# Mutating a nanobody against a putative DNA binding protein

The target is a putative DNA binding protein from Enterobacterales.

Target sequence: MNPERLKSARKTAKLSQEKLGVMAGIDEATARSRVSQYEKGFHTPSFELVKKFAMILNVPECYFYIVDDVFAAAVLQMYYTHQVPFLQHPDYEKLKQAEKLVDQLQKLIVELTNNSLR

Starting nanobody, numbered sequentially along the chain: QVQLQESGGGLVQAGGSLRLSCAASGSTDLILLLGWYRQAPGKEREQVAGIVEDDLTWYADSVKGRFTISRDNDTVYLQMNSLKPEDTAVYYCAAIKSGGPGNRRRDEYWGQGTQVTVSS

Predicted structure:
């Protein structure tokens, strides 16, 4: 595993080493030290732990194993923007529209409720 | 809940340079990607350059060696050198934000665009 990839992904997610370790199921007493050792390359996490890190940090598991920075950038760019078909998917666009309408309705309900509390 | 504001577009002669800026404001934590896209009249919007993580950069082949993307905190820049008439387009700043740790949802944000016109 490339330790710099783990560190970069953790910082992007705004997580401390302790919080990442705890979210991944590492005992709180050792979470900081174990994640620190992985980020320094002293130890290699199991593949089960790598899968949890990938899920938490929103990167594909393969990202942790890419040495070449240009290829790593291309993989992450593709992973984050692969949603061009996904973002254009009718259900996704409808969901985003529905969330926006719910927010607007919630604001209107608050306004009407305040007016009726006379 | 990210606002993107582009600046630095304009008219320039072929061979000239421009520097675009994009300032992100609002809830700017957890940004996964900052990038530049462009759309010429009658063409589809295309990716120009992007930054993922701290300093991993990529470029479209059409701009490699001429354009440089960089980031300083919540501001992303595009240095455009050796401009060609075919670089004429509206340039958009884009951001992809994570729904948070352990949340695979992503939100996409776009600026309003800035016109770049390269005259021959």
């Amino acid at each position: 595993m490339n330790p710099e990839r783990l560190k970069s992904a953790r910082k992007t997610a705004k997580l401390s080493q302790e919080k990442l370790g705890v979210m991944a199921g590492i005992d709180e007493a050792t979470a900081r030290s174990r994640v620190s050792q992985y980020e320094k390359g002293f130890h290699t996490p199991s593949f089960e732990l790598v899968k949890k890190f990938a899920m938490i940090l929103n990167v594909p598991e393969c990202y942790f194993y890419i040495v070449d920075d240009v290829f790593a950038a291309a993989v992450l760019q593709m992973y984050y923007t692969h949603q061009v078909p996904f973002l254009q998917h009718p259900d996704y666009e409808k969901l985003k529209q529905a969330e926006k309408l719910v927010d607007q309705l919630q604001k209107l309900i608050v306004e009407l409720t305040n007016n009726s509390l006379r | 809940q990210v606002q993107l504001q582009e600046s630095g577009g304009g008219l320039v002669q072929a061979g000239g340079s421009l520097r675009l800026s994009c300032a992100a404001s609002g809830s700017t934590d957890l940004i996964l990607l900052l990038g530049w896209y462009r759309q010429a009249p009658g063409k589809e919007r295309e990716q120009v350059a992007g930054i993922v993580e701290d300093d991993l950069t990529w470029y479209a082949d059409s701009v490699k060696g001429r354009f440089t993307i960089s980031r300083d905190n919540d501001t992303v820049y595009l240095q455009m050198n050796s401009l060609k008439p075919e670089d004429t387009a509206v340039y958009y700043c884009a951001a992809i934000k994570s729904g948070g740790p352990g949340n695979r949802r992503r939100d996409e944000y776009w600026g309003q665009g800035t016109q770049v016109t390269v005259s021959s």

Every structure and binding outcome here comes from computation, not experiment.

## Step 1: I96T, G102N, R104Y

Problem: Characterise the predicted effect of I96T, G102N and R104Y on binding.

Solution: Very unfavourable: predicted binding suffers greatly. In the starting CDR3, I96 packs against target Y80 and T81, G102 shares a backbone hydrogen bond with target I56, and R104 contacts target M55 and Y79. The variant cannot be placed reliably, and no single mutation can be blamed.

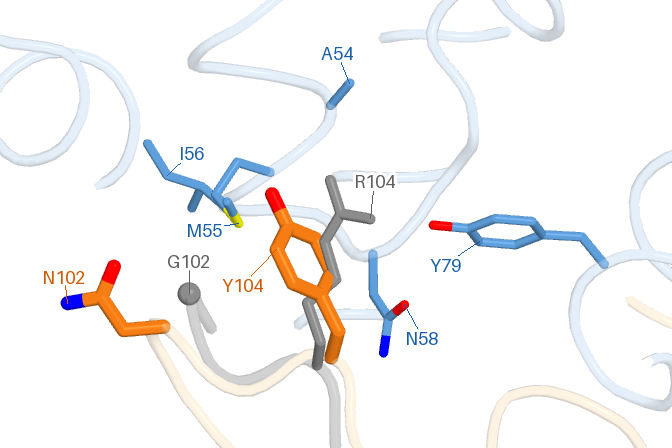
R104Y and G102N overlaid on the earlier pose near target M55, I56 and Y79, with old side chains gray, new ones orange and target residues blue. Each close-up shows one of several predicted models, with close polar atoms joined by dashes; the text counts only contacts that most of the models share.

## Step 2: E108L

Problem: Is E108L a predicted gain-of-affinity mutation?

Solution: Yes, predicted affinity improves. This CDR3 glutamate only grazes target L87 and K96, whereas leucine packs against target V84. A nonpolar side chain probably suits this greasy patch better than a charge. E108L enters the working design.

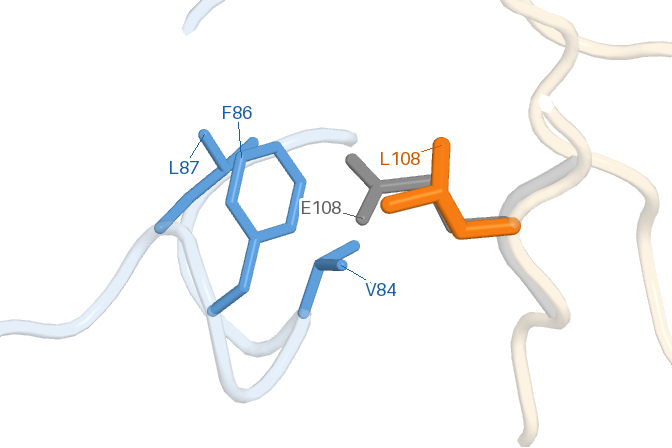
E108L beside target V84, F86 and L87.

## Step 3: L56P

Problem: Is the L56P variant predicted to bind more strongly?

Solution: No, it is predicted to bind more weakly. L56 in CDR2 rests on target D69 and A73, but proline makes no lasting contact. Binder T57 picks up target A73 and Q77, apparently too little to compensate, so leucine stays.

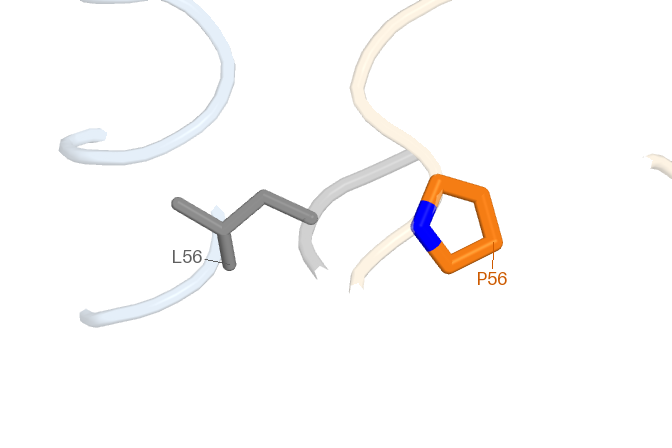
L56P with the old binder overlaid on the new pose, and no target residue near enough to draw.

## Step 4: E53F, P101L, R106I

Problem: Do E53F, P101L and R106I leave predicted binding better or worse than the working design's?

Solution: Worse, in the model. In CDR2, F53 trades hydrogen bonds to target S8 and T12 for broad packing that includes target Y63 and Y80. In CDR3, L101 keeps target L15 but loses M23, while I106 gives up hydrogen bonds to target N58 and Y79 and reaches Q83 and V84. The added packing may not repay these losses, and the set is dropped.

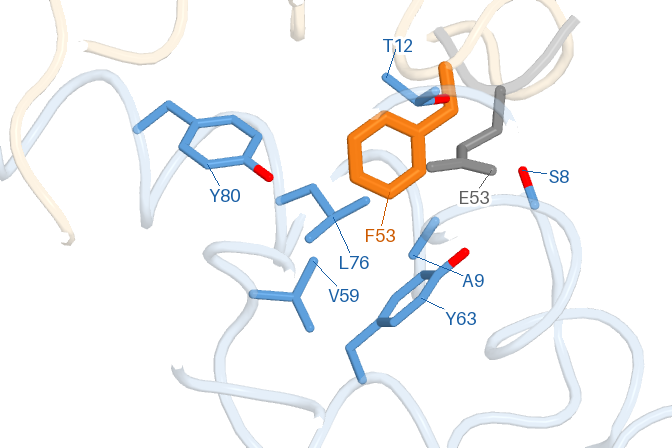
E53F among target S8, T12, Y63, L76 and Y80.

## Step 5: S98P

Problem: Is predicted binding preserved, improved or reduced following S98P?

Solution: Predicted binding is reduced. Either residue only brushes target N58, yet the pose moves: binder P101 leaves target L15, and binder G102 loses its bond to target I56. Proline's constrained backbone may reshape CDR3, so serine stays.

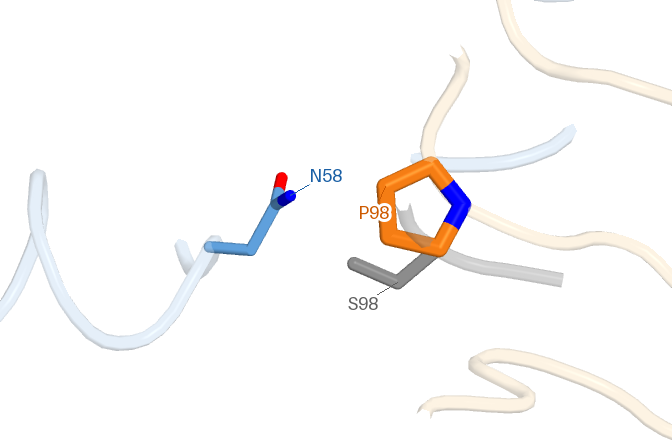
S98P beside target N58.

## Step 6: L30A, L32Y, L108Q

Problem: Characterise the predicted effect of L30A, L32Y and L108Q.

Solution: Strongly unfavourable: the prediction is far poorer. The mutations replace three packing leucines: L30 (CDR1) on target A13 and K14, L32 (CDR1) on target Y80, and L108 on target V84. No dependable pose emerges to separate their effects, and none is kept.

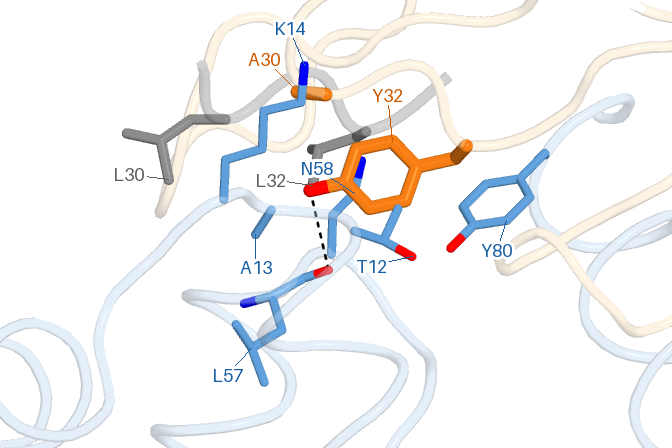
L32Y and L30A near target A13, K14, N58 and Y80.

## Step 7: L108V

Problem: Is L108V expected to gain affinity?

Solution: No, predicted affinity is essentially unchanged. Valine packs against target V84 as leucine does, suggesting that nonpolar character matters more here than length. The working design keeps leucine.

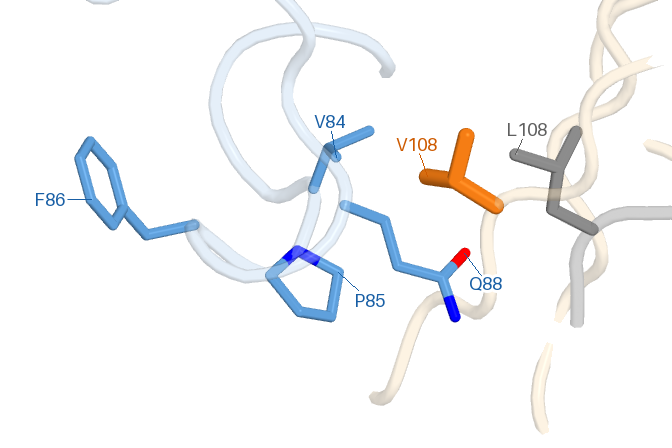
L108V near target V84 and F86.

## Step 8: I31L, S98D, P101I

Problem: Is the variant with I31L, S98D and P101I predicted to bind more strongly?

Solution: No, modelled binding is weaker. Positions 31 (CDR1) and 98 remain marginal contacts, while I101 keeps target M23 but loses L15. The pose shifts, and binder L33 and Q47 both leave target Q77. The cause cannot be pinned on one mutation, and all are discarded.

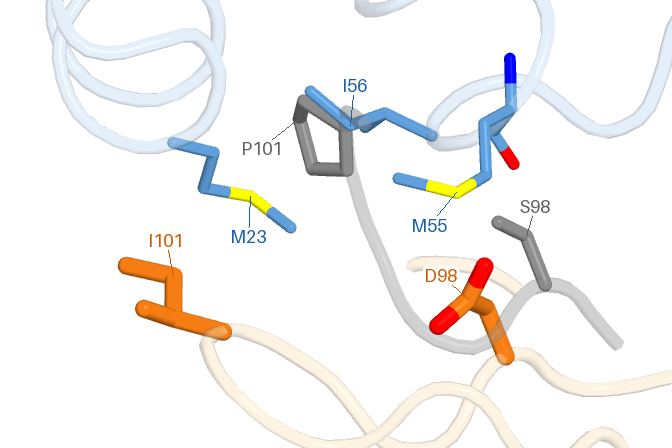
P101I and S98D near target M23, M55 and I56, with the old binder overlaid on the new pose.

## Step 9: W58A

Problem: Does W58A leave predicted binding better or worse?

Solution: Neither; the predictions are about equal. The CDR2 tryptophan lies against target A74 and Q77, while alanine touches target A73. The large ring seems to contribute little, though the working design retains it.

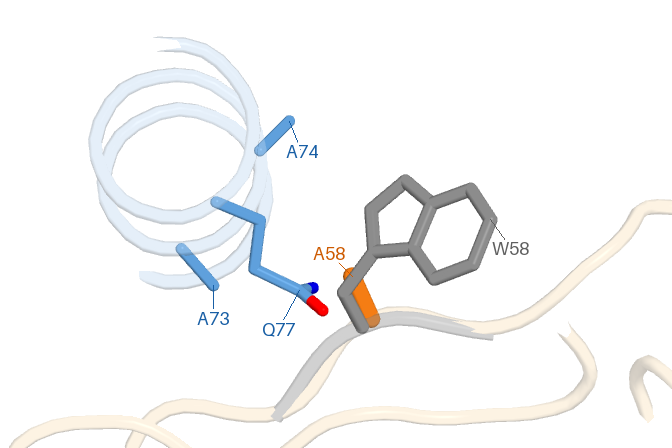
W58A near target A73, A74 and Q77, with the old binder overlaid on the new pose.

## Step 10: P101Q

Problem: Is predicted binding preserved, improved or reduced following P101Q?

Solution: It is reduced in the model. Proline packs against target L15 and M23, which glutamine only skims, and binder G102 loses its bond to target I56. Variants carrying leucine or isoleucine here also fare worse, so proline's shape may matter as well as its nonpolarity. Proline stays.

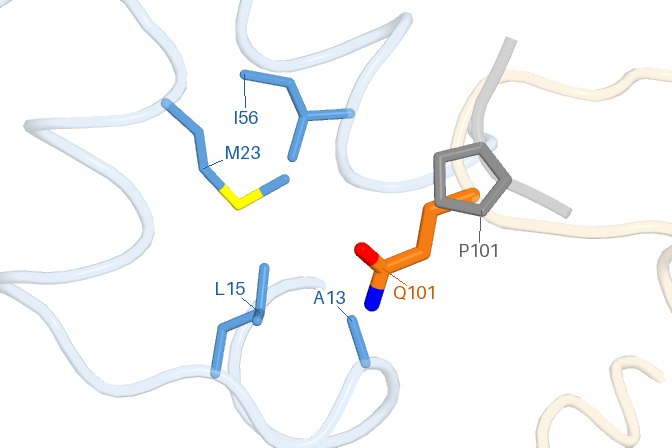
P101Q near target L15, M23 and I56, with the old binder overlaid on the new pose.

## Step 11: V52E

Problem: Characterise the predicted effect of V52E.

Solution: Highly unfavourable: computed binding falls sharply. V52 in CDR2 sits against target L76 and Y80, and the glutamate variant finds no credible pose. Burying a charge on this hydrophobic surface is probably costly, so valine stays.

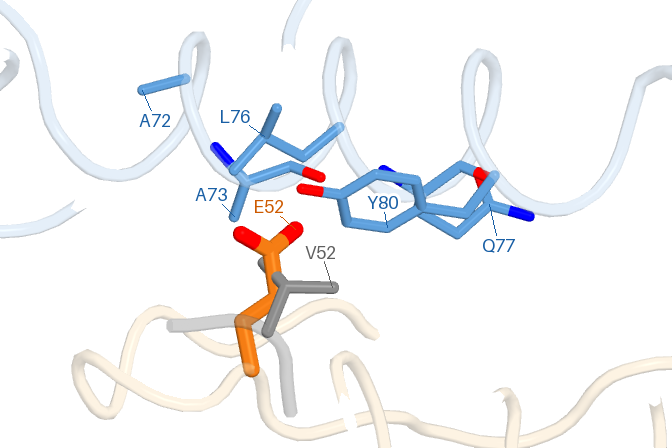
V52E overlaid on the earlier pose near target A73, L76 and Y80.

## Step 12: L30I, L56F, G102T

Problem: Do L30I, L56F and G102T bring a predicted gain in affinity?

Solution: No, predicted affinity drops greatly. I30 keeps target A13 and K14, and F56 spreads over target Y63, A72, A73 and L76. T102 packs on target M55 and I56 without glycine's backbone bond, and binder P101 leaves target L15. Disturbing CDR3 is a plausible but unisolated cause, and the set is rejected.

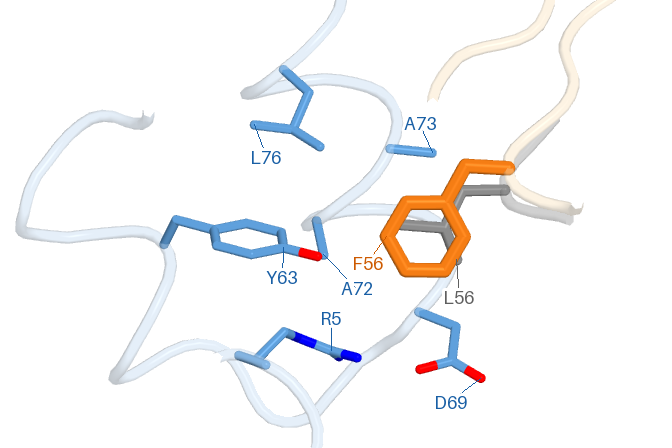
L56F among target Y63, D69, A72, A73 and L76.

## Step 13: L32H

Problem: Is the L32H variant predicted to bind more strongly?

Solution: Yes, modelled binding is stronger. Histidine preserves leucine's packing on target Y80, adds a hydrogen bond to it and reaches target N58. Nearby, binder T28 and D29 engage target K14, although binder R106 loses its bond to target N58. A compact polar ring seems to suit this partly polar site; the larger tyrosine, tried only alongside other mutations, cannot be judged. L32H joins the working design.

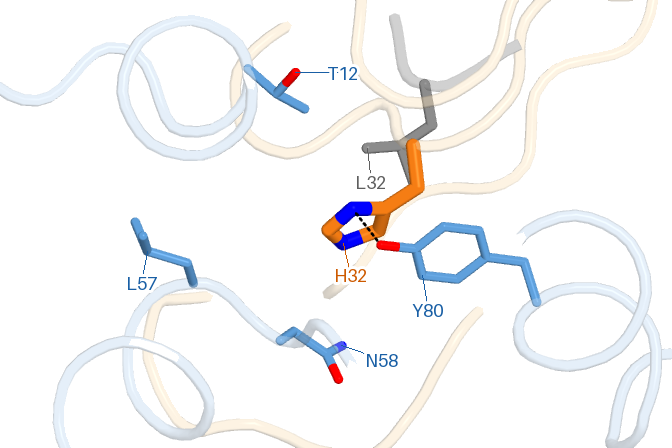
L32H near target N58 and Y80.

## Step 14: I96Q

Problem: Does I96Q leave predicted binding better or worse?

Solution: Much worse, by the prediction. Isoleucine packs against target Y80 and T81, and with glutamine the complex has no reliable arrangement. As with the threonine in step 1, a polar group may be ill suited to this spot. Isoleucine stays.

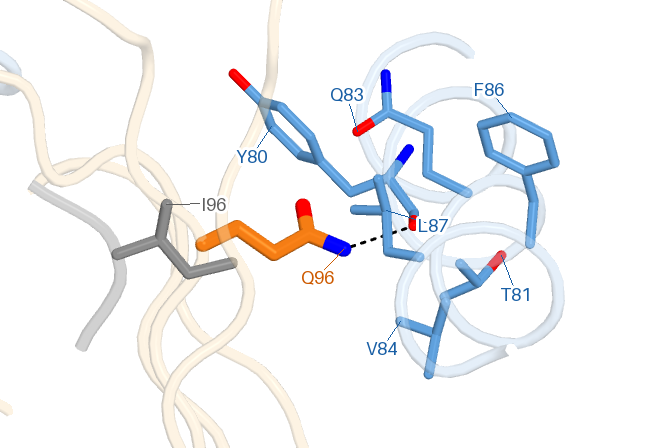
I96Q near target Y80, T81 and V84.

## Step 15: V52T, D54T, I96V

Problem: Is predicted binding preserved, improved or reduced following V52T, D54T and I96V?

Solution: Predicted binding is greatly reduced. In a shifted pose, T52 trades target L76 and Y80 for Q77, T54 (CDR2) lacks aspartate's hydrogen bond to target T12, and V96 trades target Y80 and T81 for V84. Losing both valine's and isoleucine's hold on target Y80 may explain the drop, but the effects are entangled. Nothing is carried forward.

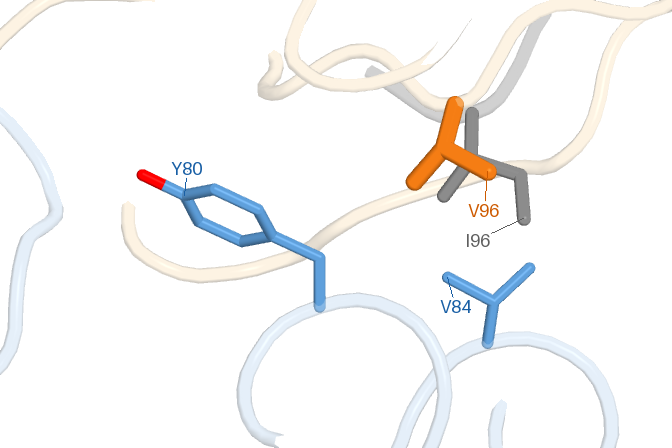
I96V near target Y80 and V84, with the old binder overlaid on the new pose.

## Step 16: G102I

Problem: Characterise the predicted effect of G102I.

Solution: Very unfavourable: modelled binding is far weaker. Glycine's backbone now hydrogen-bonds to those of target M55 and I56, whereas isoleucine holds no stable contact and the pose moves. Any side chain may obstruct this close approach, which also fits the asparagine and threonine variants. Glycine stays.

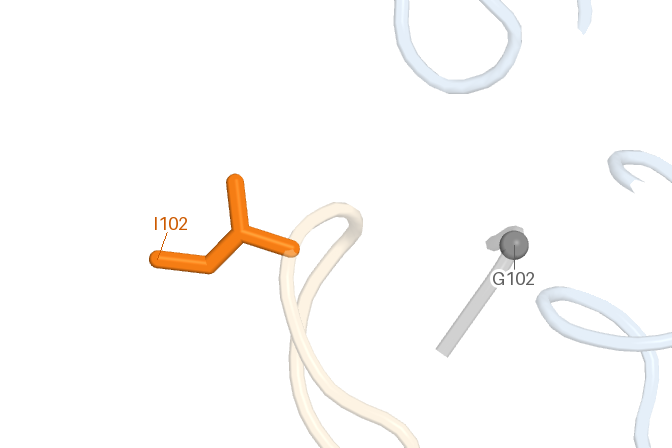
G102I with the old binder overlaid on the new pose, and no target residue within drawing range.

## Step 17: E53P

Problem: Is E53P a predicted gain-of-affinity mutation?

Solution: No, computed affinity is about the same. Proline gives up hydrogen bonds to target T12 and Y80 but packs against both, and against target L76. Binder D54 gains a salt bridge with target R5. Gains and losses appear to cancel, and the working design is unchanged.

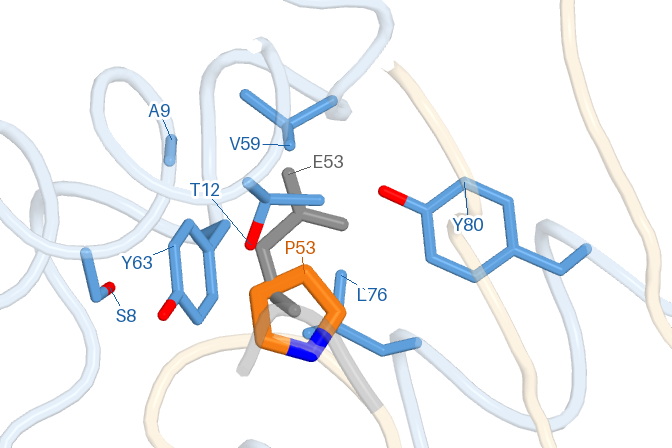
E53P among target T12, Y63, L76 and Y80.

## Step 18: E53P, D54G, R106L

Problem: Is the variant with E53P, D54G and R106L predicted to bind more strongly?

Solution: Yes, predicted binding is stronger. P53 packs on target T12 and L76, while G54 loses aspartate's bond to target T12 and makes only faint contacts. L106 gives up a bond to target Y79's backbone, keeps Y80 and adds Q83. Since E53P alone is neutral, the gain probably needs D54G, R106L or both, though the contacts do not show which. All three are kept.

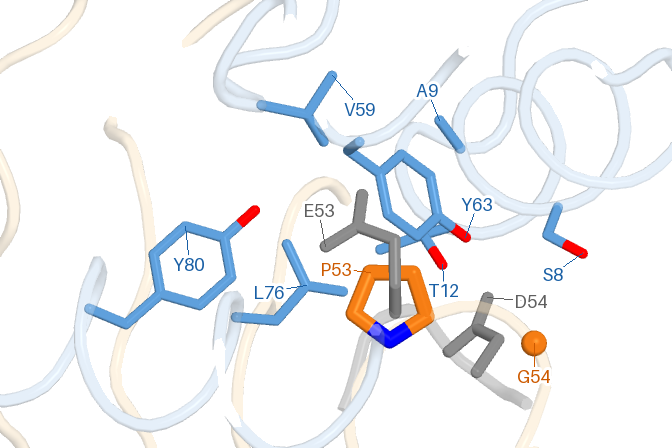
E53P and D54G near target S8, T12, Y63 and L76.

## The resulting design

The best design carries L32H, E53P, D54G, R106L and E108L. It has a confidently modelled interface and is predicted to bind far better than the start.

Final sequence: QVQLQESGGGLVQAGGSLRLSCAASGSTDLIHLLGWYRQAPGKEREQVAGIVPGDLTWYADSVKGRFTISRDNDTVYLQMNSLKPEDTAVYYCAAIKSGGPGNRRLDLYWGQGTQVTVSS

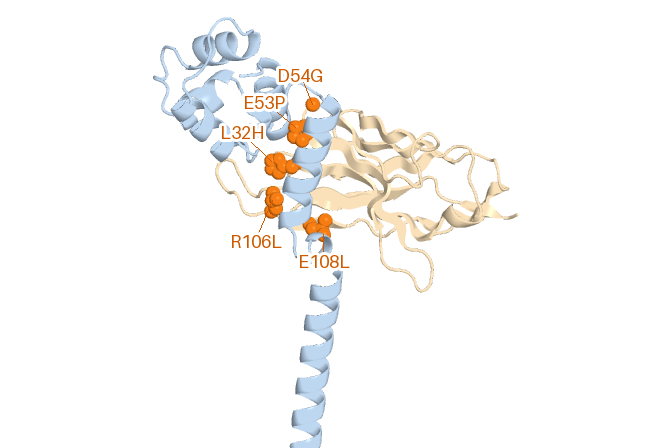
The final complex, with the target pale blue, the binder pale orange and side chains that differ from the start as orange spheres.

## What this target wants

The predictions favour nonpolar packing along the target surface from A73 to L87: binder V52 on target L76, binder I96 on target Y80 and T81, and leucine or valine at binder 108 on target V84. They also favour binder L56 against target D69 and A73, and binder H32, which both packs on and hydrogen-bonds to target Y80.

In CDR3, they favour P101 against target L15 and M23, followed by G102, whose backbone pairs with that of target I56. Binder P53, G54 and L106 are supported as a set, while the ring of binder W58 appears dispensable.

The changes to avoid, on these predictions, are charged or polar side chains at binder 52 and 96, proline at 56 or 98, and replacement of P101 or G102.